Student: The target is a HEPN domain-containing protein from Flavobacteriales, or possibly one domain of it.

Target sequence: METEAIKYFVNAAQKLDQANKELFKPEEDIVTYLVCKNSQYAIENYLKGYLLRKGIEPNEHQTIDGLYEQCKIINKDFEKVDLSEFNCKSSLDLDSKYCNNVSKVNKCFDAADSLDTFLRQQKII

Starting minibinder sequence: NKKKRSEKNIKLIEEIAEVLDLIYEGYVQGDKEAAEILGISKEEADEKLDVLEKVFAALANDEEIEDEEILMALQIILTILGTNIRYNQKKRQ

Predicted starting complex, target first:
Amino acid sequence: METEAIKYFVNAAQKLDQANKELFKPEEDIVTYLVCKNSQYAIENYLKGYLLRKGIEPNEHQTIDGLYEQCKIINKDFEKVDLSEFNCKSSLDLDSKYCNNVSKVNKCFDAADSLDTFLRQQKII
Amino acid sequence: NKKKRSEKNIKLIEEIAEVLDLIYEGYVQGDKEAAEILGISKEEADEKLDVLEKVFAALANDEEIEDEEILMALQIILTILGTNIRYNQKKRQ
């Protein structure tokens, strides 16, 4: 259980790092879909890792909103993490109009990054 | 399921290799940027190398590894990913 939870956290951090590296490119070279997708995976895996560490098996069909609500029920400090500007909803079949420009995908990354920052500040990871 | 274990081991091997490369660059080869990214003492780097090299070798040779050693390696990877993310963000700003 502890090893499995930390694997979720590592997967999340890797995707966050990949999204960050993509945003470092010149704007014309940024593949905005990859930033959005990687940020989404990071958020999902951070939340799932937290739930698993708390003994709650995450459902692979849960939305980010559902996972976030579960985390807030367990630990009210999660309300400090603002995911409201994350508009990159989970879908592998992408009509990704929410992820169609650099400004929007920066907000997706910022939401994922705020979650990483929160988890490290709380010494959860 | 041997295939899924092999795929997990390959991913972990690659993750460890990336972190080992960064530590070697910063603390063995003297690359100043790599050392700045890591932001740790030489002693801390040596301790992390000991853990990562042991786990890497065991995984590469398909040897048994205790869960505690895997956990230590994963924790090091998670920490180093964090320092890398923060460093790259400062560089962008």
């Amino acid at each position: 259980m502890e090893t499995e939870a930390i694997k979720y956290f590592v997967n999340a951090a890797q995707k966050l790092d990949q999204a960050n590296k993509e945003l470092f490119k010149p704007e014309e070279d940024i593949v905005t879909y990859l930033v959005c997708k990687n940020s989404q995976y990071a958020i999902e895996n951070y939340l799932k890792g937290y739930l698993l560490r708390k003994g709650i098996e995450p459902n692979e069909h849960q939305t980010i909103d559902g996972l976030y609500e579960q985390c807030k029920i367990i630990n009210k400090d999660f309300e400090k993490v603002d995911l409201s500007e994350f508009n990159c909803k989970s879908s592998l079949d992408l009509d990704s109009k929410y992820c169609n420009n650099v400004s929007k995908v920066n907000k997706c990354f910022d939401a994922a990054d705020s979650l990483d920052t929160f988890l490290r500040q709380q010494k959860i990871i | 399921n041997k295939k899924k274990r092999s795929e997990k081991n390959i991913k972990l091997i690659e993750e460890i290799a990336e972190v080992l490369d960064l530590i070697y660059e910063g603390y063995v080869q003297g690359d100043k940027e790599a050392a700045e990214i890591l932001g740790i003492s030489k002693e801390e780097a040596d301790e992390k190398l000991d853990v990562l090299e042991k786990v890497f070798a065991a995984l590469a040779n398909d040897e048994e590894i205790e869960d505690e050693e895997i956990l230590m390696a994963l924790q090091i990877i998670l920490t180093i990913l964090g320092t890398n993310i923060r460093y790259n963000q400062k560089k962008r700003q």

Tutor: Every structure and binding effect we discuss is computed, and none has been measured.

Student: The binder's Arg86, on helix 4, forms salt bridges with the target's Asp113 and Asp116 and hydrogen-bonds to Thr117. Is the R86K mutant predicted to be a poorer binder than the starting design?

Tutor: Yes, far poorer, with no reliable docking arrangement. Lysine keeps the charge, so the site probably depends on arginine's reach or its broad, hydrogen-bonding guanidinium group.

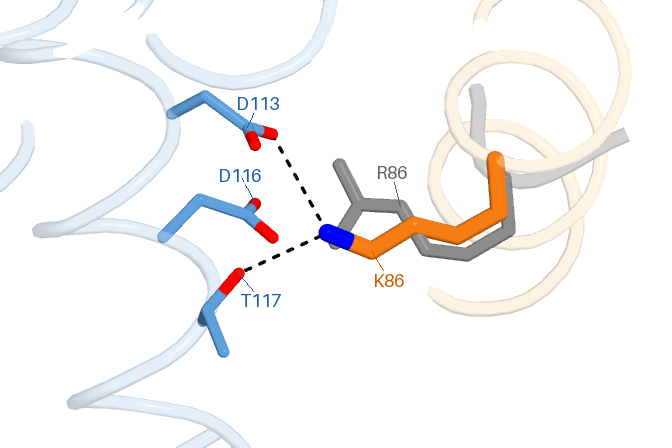
R86K beside the target's Asp113, Asp116 and Thr117, with the old side chain gray, the new one orange and target residues blue. Each close-up shows one of several predicted models, with close polar atoms joined by dashes; the discussion ignores those that don't recur across predictions.

Student: Also on helix 4, Gln75 rests on the target's Ile6, and Leu81 on its Ala13, Gln14 and Asp17. Is predicted binding up, down or flat after Q75A/L81M?

Tutor: Sharply down, and the binder's placement becomes uncertain. Alanine may give up useful packing, or flexible methionine may fit badly, but the two effects can't be separated.

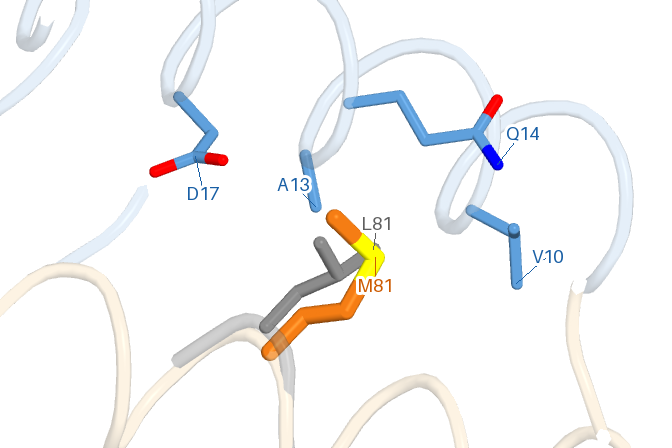
L81M with the target's Val10, Ala13, Gln14 and Asp17.

Student: Glu15, on helix 1, lies against the target's Gln14 and hydrogen-bonds to it. How does E15Q affect the computed favourability of binding?

Tutor: It goes up, making this the current lead. Gln15 hydrogen-bonds to both Asn11 and Gln14 on the target, and the binder's Glu18 now bonds to Gln14 too. An amide can donate as well as accept hydrogen bonds, which likely suits these amide partners.

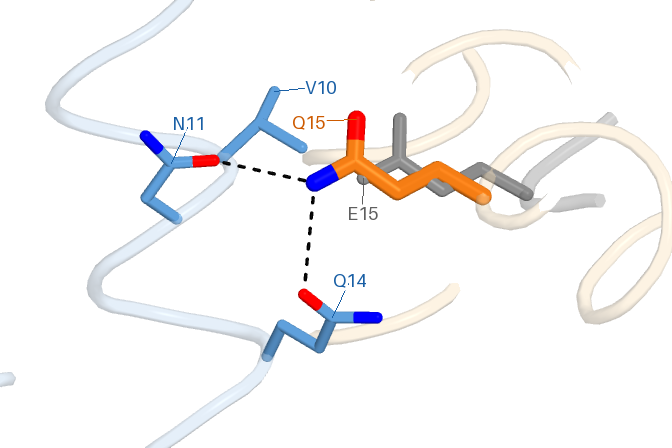
E15Q with the target's Val10, Asn11 and Gln14.

Student: Ile85, on helix 4, packs against the target's Leu16 and Asp17. Could I85S give a tighter hold?

Tutor: No, the modelled hold is looser. Ser85 makes no lasting contact, and the binder's Arg92 loses its hydrogen bond to the target's Asn20. Serine is probably too small and polar to cover Leu16.

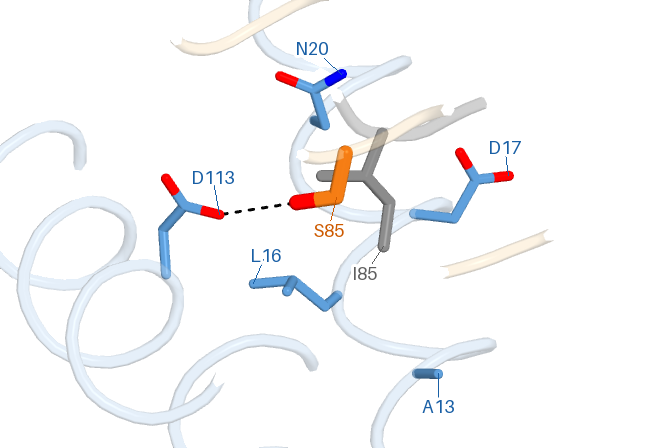
I85S with the target's Ala13, Leu16, Asp17, Asn20 and Asp113.

Student: Its neighbour Asn84 hydrogen-bonds to the target's Asp17. Is the N84S mutant likely to gain or lose affinity?

Tutor: Likely neither, so the current lead stays. Serine keeps the bond to Asp17, suggesting that either small, neutral donor will serve.

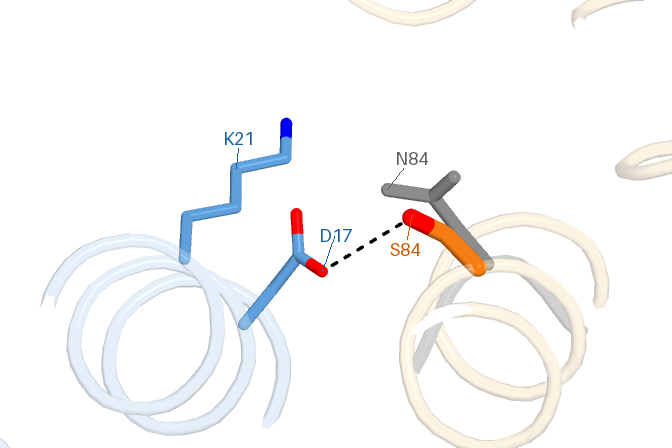
N84S with the target's Asp17 and Lys21.

Student: Back to Leu81, which sits against the target's Ala13, Gln14 and Asp17. Is the L81H mutant expected to bind more poorly than the current lead?

Tutor: No, far better, and it becomes the current lead. Histidine keeps that packing and adds a hydrogen bond to Asp17, while the binder's Asn84 now packs against Asp17 as well. A ring with polar nitrogens seems well matched to this partly polar patch.

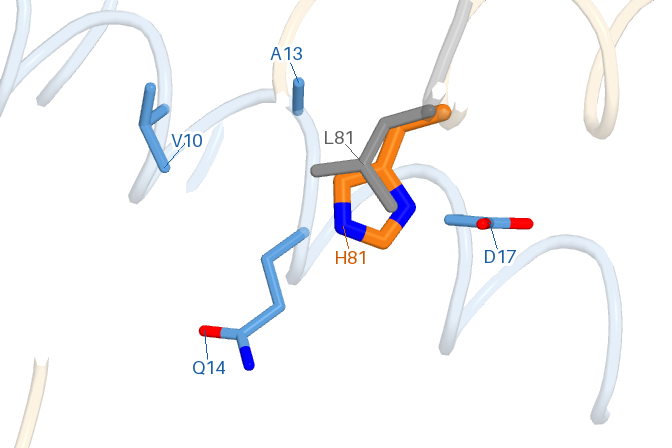
L81H with the target's Val10, Ala13, Gln14 and Asp17.

Student: Arg92, near the binder's C-terminus, hydrogen-bonds to the target's Asn20 and leans on Phe24. Up, down or flat after R92E?

Tutor: Predicted binding is far down. Glu92 has no persistent contact with the target. It is shorter, cannot donate hydrogen bonds and brings negative charge toward an acidic region, any of which could hurt.

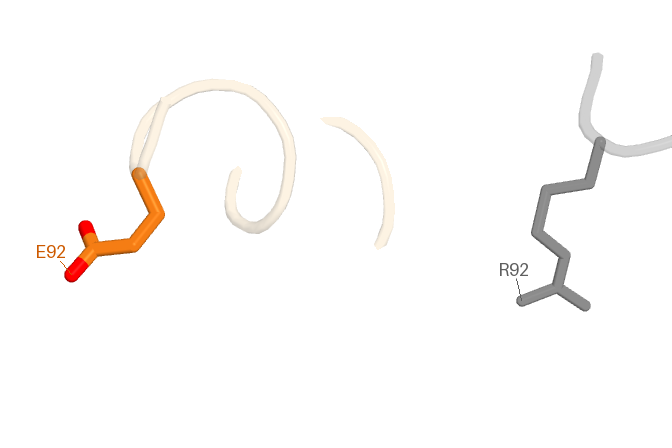
R92E, with the old binder laid onto the new pose and no target residue near enough to draw.

Student: Earlier in helix 4, Ile70 only grazes the target's Thr3, while Leu74 packs against its Ile6, Lys7 and Val10. What does I70L/L74Y do to the thermodynamics of binding?

Tutor: Binding is predicted to become more favourable, and both mutations enter the current lead. Leu70 makes no stable contact, and Tyr74 meets the same residues that leucine did. The broad ring may cover them better, though neither mutation is tested alone.

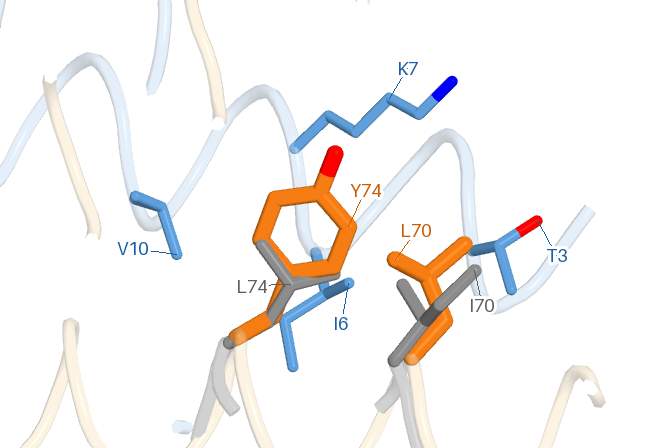
I70L/L74Y with the target's Thr3, Ile6, Lys7 and Val10.

Student: Asn88, on helix 4, just brushes the target's Asn20, Lys21 and Phe24. Could N88M tighten the hold?

Tutor: Yes, the predicted hold is tighter, and the current lead takes it on. Met88 packs against Lys21 and Phe24, probably because a longer, nonpolar chain can reach their hydrocarbon surfaces. The binder's Gln89 trades its hydrogen bond to the target's Asp113 for one to Asn20 and settles against Phe109, while the binder's Arg86 lets go of Asp116.

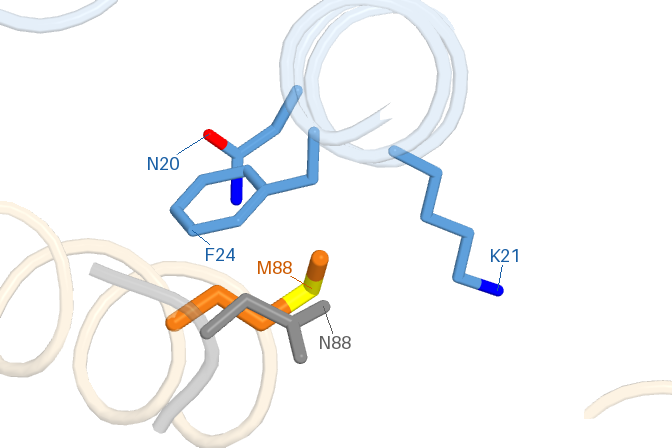
N88M with the target's Asn20, Lys21 and Phe24.

Student: Gln15 hydrogen-bonds to the target's Asn11 and Gln14. Would Q15E, restoring the original residue, likely gain or lose affinity?

Tutor: Likely lose a great deal. Glu15 merely rests on Gln14, and the binder's Glu18 loses both its hydrogen bond to Gln14 and its salt bridge with the target's Lys21. This supports the idea that the network needs a neutral amide.

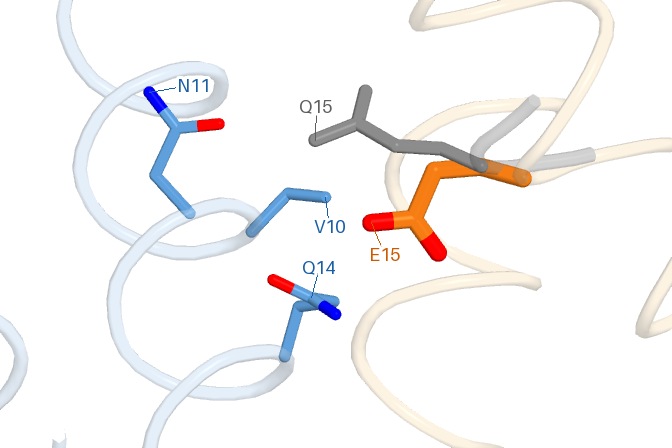
Q15E with the target's Val10, Asn11 and Gln14.

Student: Tyr74 covers the target's Ile6, Lys7 and Val10. Is the Y74I mutant a poorer binder in the predictions?

Tutor: Yes, much poorer, and no dependable complex emerges. Leucine was workable here, so being nonpolar is evidently not enough. Isoleucine branches next to the backbone, which may be the wrong shape for this patch.

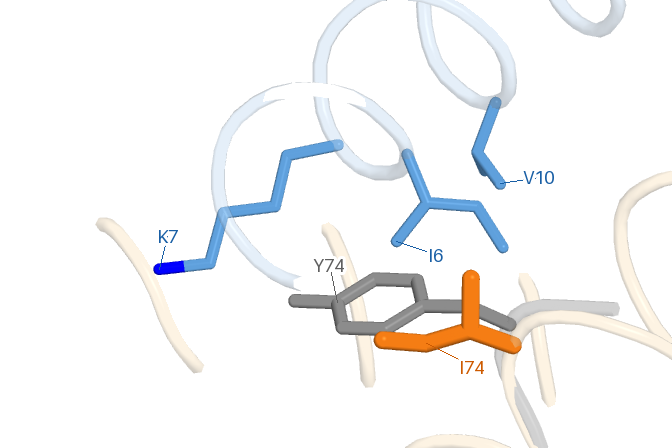
Y74I laid onto the earlier design's pose, with the target's Ile6, Lys7 and Val10.

Student: In the current lead, Arg92 rests on the target's Phe24, hydrogen-bonds to Asn106 and forms a salt bridge with Asp110. Is computed binding up, down or flat after R92K?

Tutor: Steeply down, with no trustworthy pose. As at position 86, charge alone seems insufficient. Arginine's flat tip can bond to several partners while lying against a ring, which lysine does less readily.

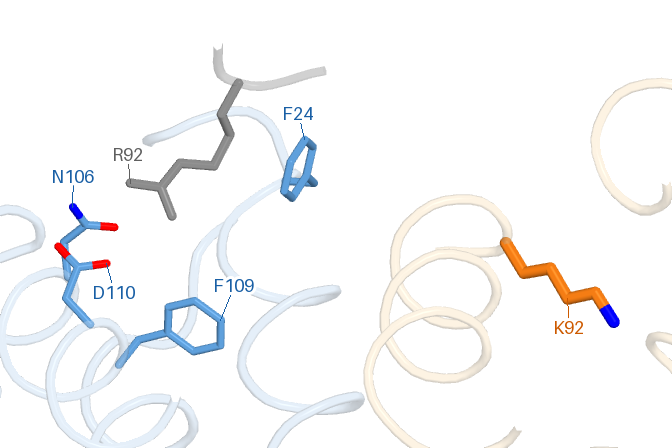
R92K laid onto the earlier design's pose, with the target's Phe24, Asn106, Phe109 and Asp110.

Student: Asn84 packs against and hydrogen-bonds to the target's Asp17, while the binder's Lys91 has no consistent contact. How does N84E/K91E affect the favourability of binding?

Tutor: It goes down in the prediction. Glu84 gains a salt bridge with the target's Lys21, but puts its charge beside Asp17, and the binder's Glu18 loses its own bridge to Lys21. Glu91 stays out of contact. Repulsion from Asp17 is a plausible cause, though K91E may contribute.

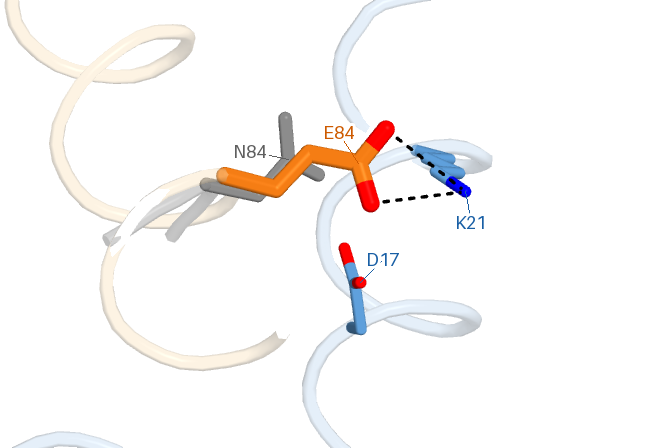
N84E with the target's Asp17 and Lys21.

Student: Arg86 now has a salt bridge with the target's Asp113. Could R86Y give a tighter hold?

Tutor: No, a far looser one is predicted, and the binder finds no convincing position. Tyrosine offers bulk but cannot form that salt bridge. Together with the lysine result, this points to a need for arginine's charge and shape combined.

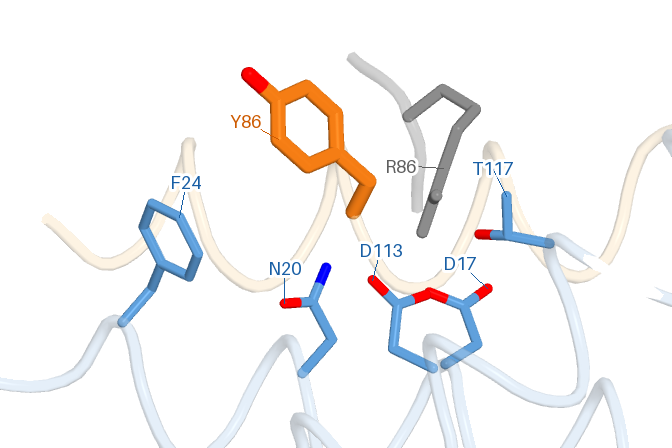
R86Y laid onto the earlier design's pose, with the target's Asp17, Asn20, Phe24, Asp113 and Thr117.

Student: Ile85 still sits against the target's Leu16 and Asp17. Is the I85Y mutant likely to gain or lose affinity?

Tutor: Likely to lose heavily, and the modelled arrangement is unreliable. Tyrosine may be too large where serine was too small, suggesting a site for a medium-sized nonpolar side chain.

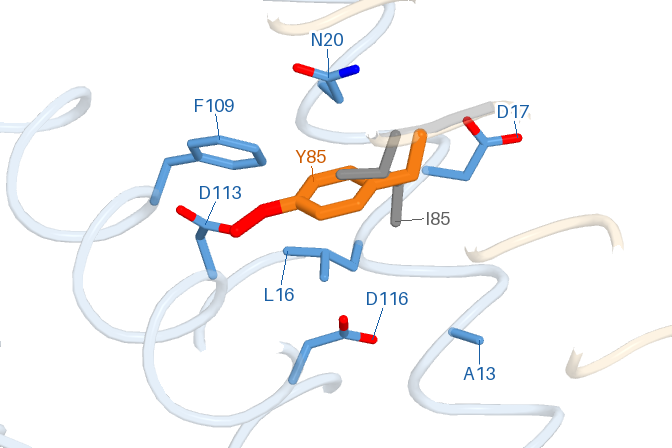
I85Y with the target's Ala13, Leu16, Asp17, Asn20, Phe109, Asp113 and Asp116.

Student: Gly82, on helix 4, makes only glancing contact with the target's Arg120. Is the G82A mutant expected to be a poorer binder?

Tutor: Yes, far poorer. Ala82 and the binder's Leu78 both pack against Arg120, but its Gln89 loses the target's Asn20 and Phe109. The extra methyl may disturb how the helix seats, although the contacts don't fully explain so large a drop.

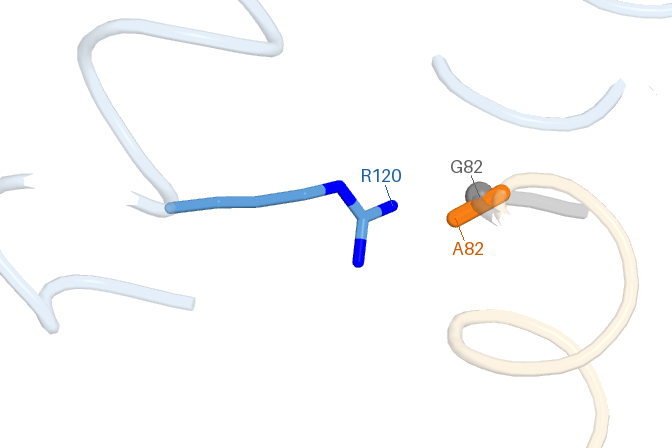
G82A with the target's Arg120.

Student: Returning to Tyr74, on the target's Ile6, Lys7 and Val10, is binding up, down or flat after Y74D?

Tutor: Far down, by prediction. Asp74 forms a salt bridge with Lys7 and still touches Ile6 and Val10. The new ion pair probably cannot repay the cost of losing the ring and placing a charge against nonpolar side chains.

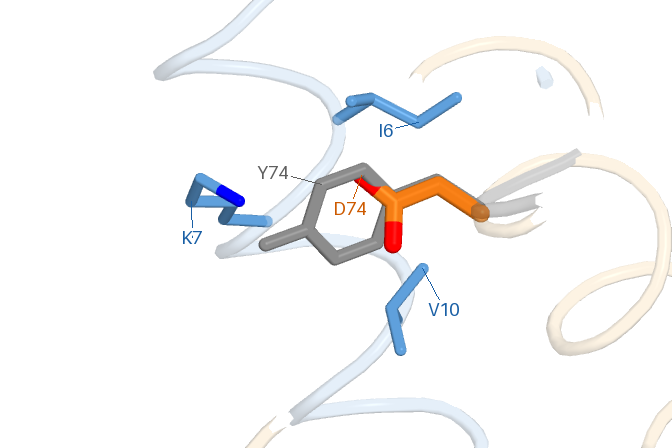
Y74D with the target's Ile6, Lys7 and Val10.

Student: Gln15 links the target's Asn11 and Gln14 through hydrogen bonds. How does Q15N affect the computed favourability of binding?

Tutor: It goes down. Asn15 keeps Gln14 but loses Asn11. The binder's Lys11 also loses Asn11, and its Glu18 loses Gln14 and Lys21. Asparagine has the same amide one carbon closer to the backbone, so reach appears to matter too.

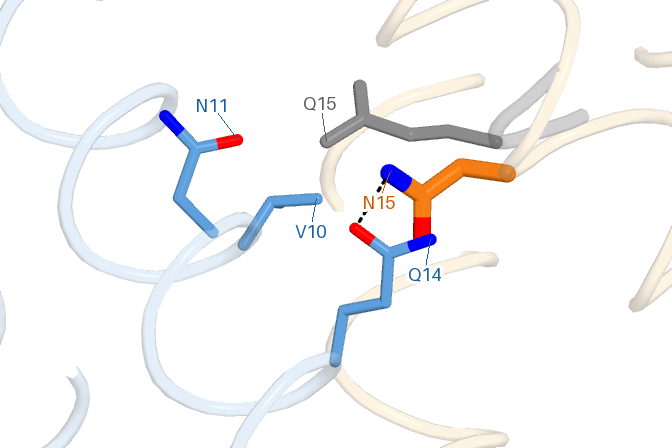
Q15N with the target's Val10, Asn11 and Gln14.

Student: Lys11, on helix 1, hydrogen-bonds to the target's Asn11, and Gln75 now only skims its Ile6. Could K11Q/Q75F tighten the hold?

Tutor: No, the predicted hold is much looser. Gln11 keeps the hydrogen bond and Phe75 hardly meets Ile6, yet the binder shifts, and its Gln89 loses the target's Asn20 and Phe109. The local contacts don't explain this, and neither mutation can be singled out.

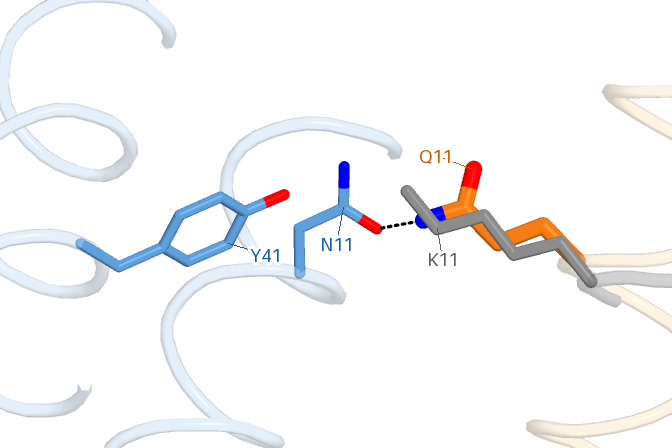
K11Q with the target's Asn11 and Tyr41.

Student: Which design comes out best overall?

Tutor: The one carrying E15Q/I70L/L74Y/L81H/N88M. It is predicted to bind far better than the starting design, with a confidently modelled interface.

Final sequence: NKKKRSEKNIKLIEQIAEVLDLIYEGYVQGDKEAAEILGISKEEADEKLDVLEKVFAALANDEEIEDEELLMAYQIILTIHGTNIRYMQKKRQ

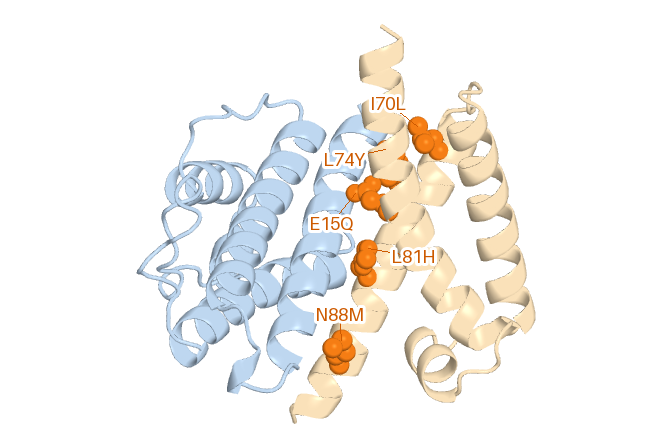
The whole final complex, with the target pale blue, the binder pale orange and side chains that differ from the start as orange spheres.

Student: So what does this target want from a binder?

Tutor: The predictions favour a long helix carrying most of the interface. At one end, the binder's Leu71, Tyr74, Ile77 and Leu78 cover a largely nonpolar patch around the target's Ile6, Phe9 and Val10. In the middle, the target's Asp17 suits hydrogen-bond donors, with histidine at binder position 81 and asparagine or serine at 84. Position 82 does better as glycine, and 85 as a medium-sized nonpolar residue against the target's Leu16.

Farther along, the predictions favour methionine at 88 against the target's Lys21 and Phe24, and arginine at both 86 and 92, pairing with its Asp113 and Asp110. On helix 1, they favour glutamine at 15, reaching the target's Asn11 and Gln14.

They argue against replacing either arginine, even with lysine, and against isoleucine or aspartate at 74, serine or tyrosine at 85, glutamate or asparagine at 15, and probably an acid facing the target's Asp17. An added contact or salt bridge is no guarantee of better predicted binding, especially when others are lost along with it.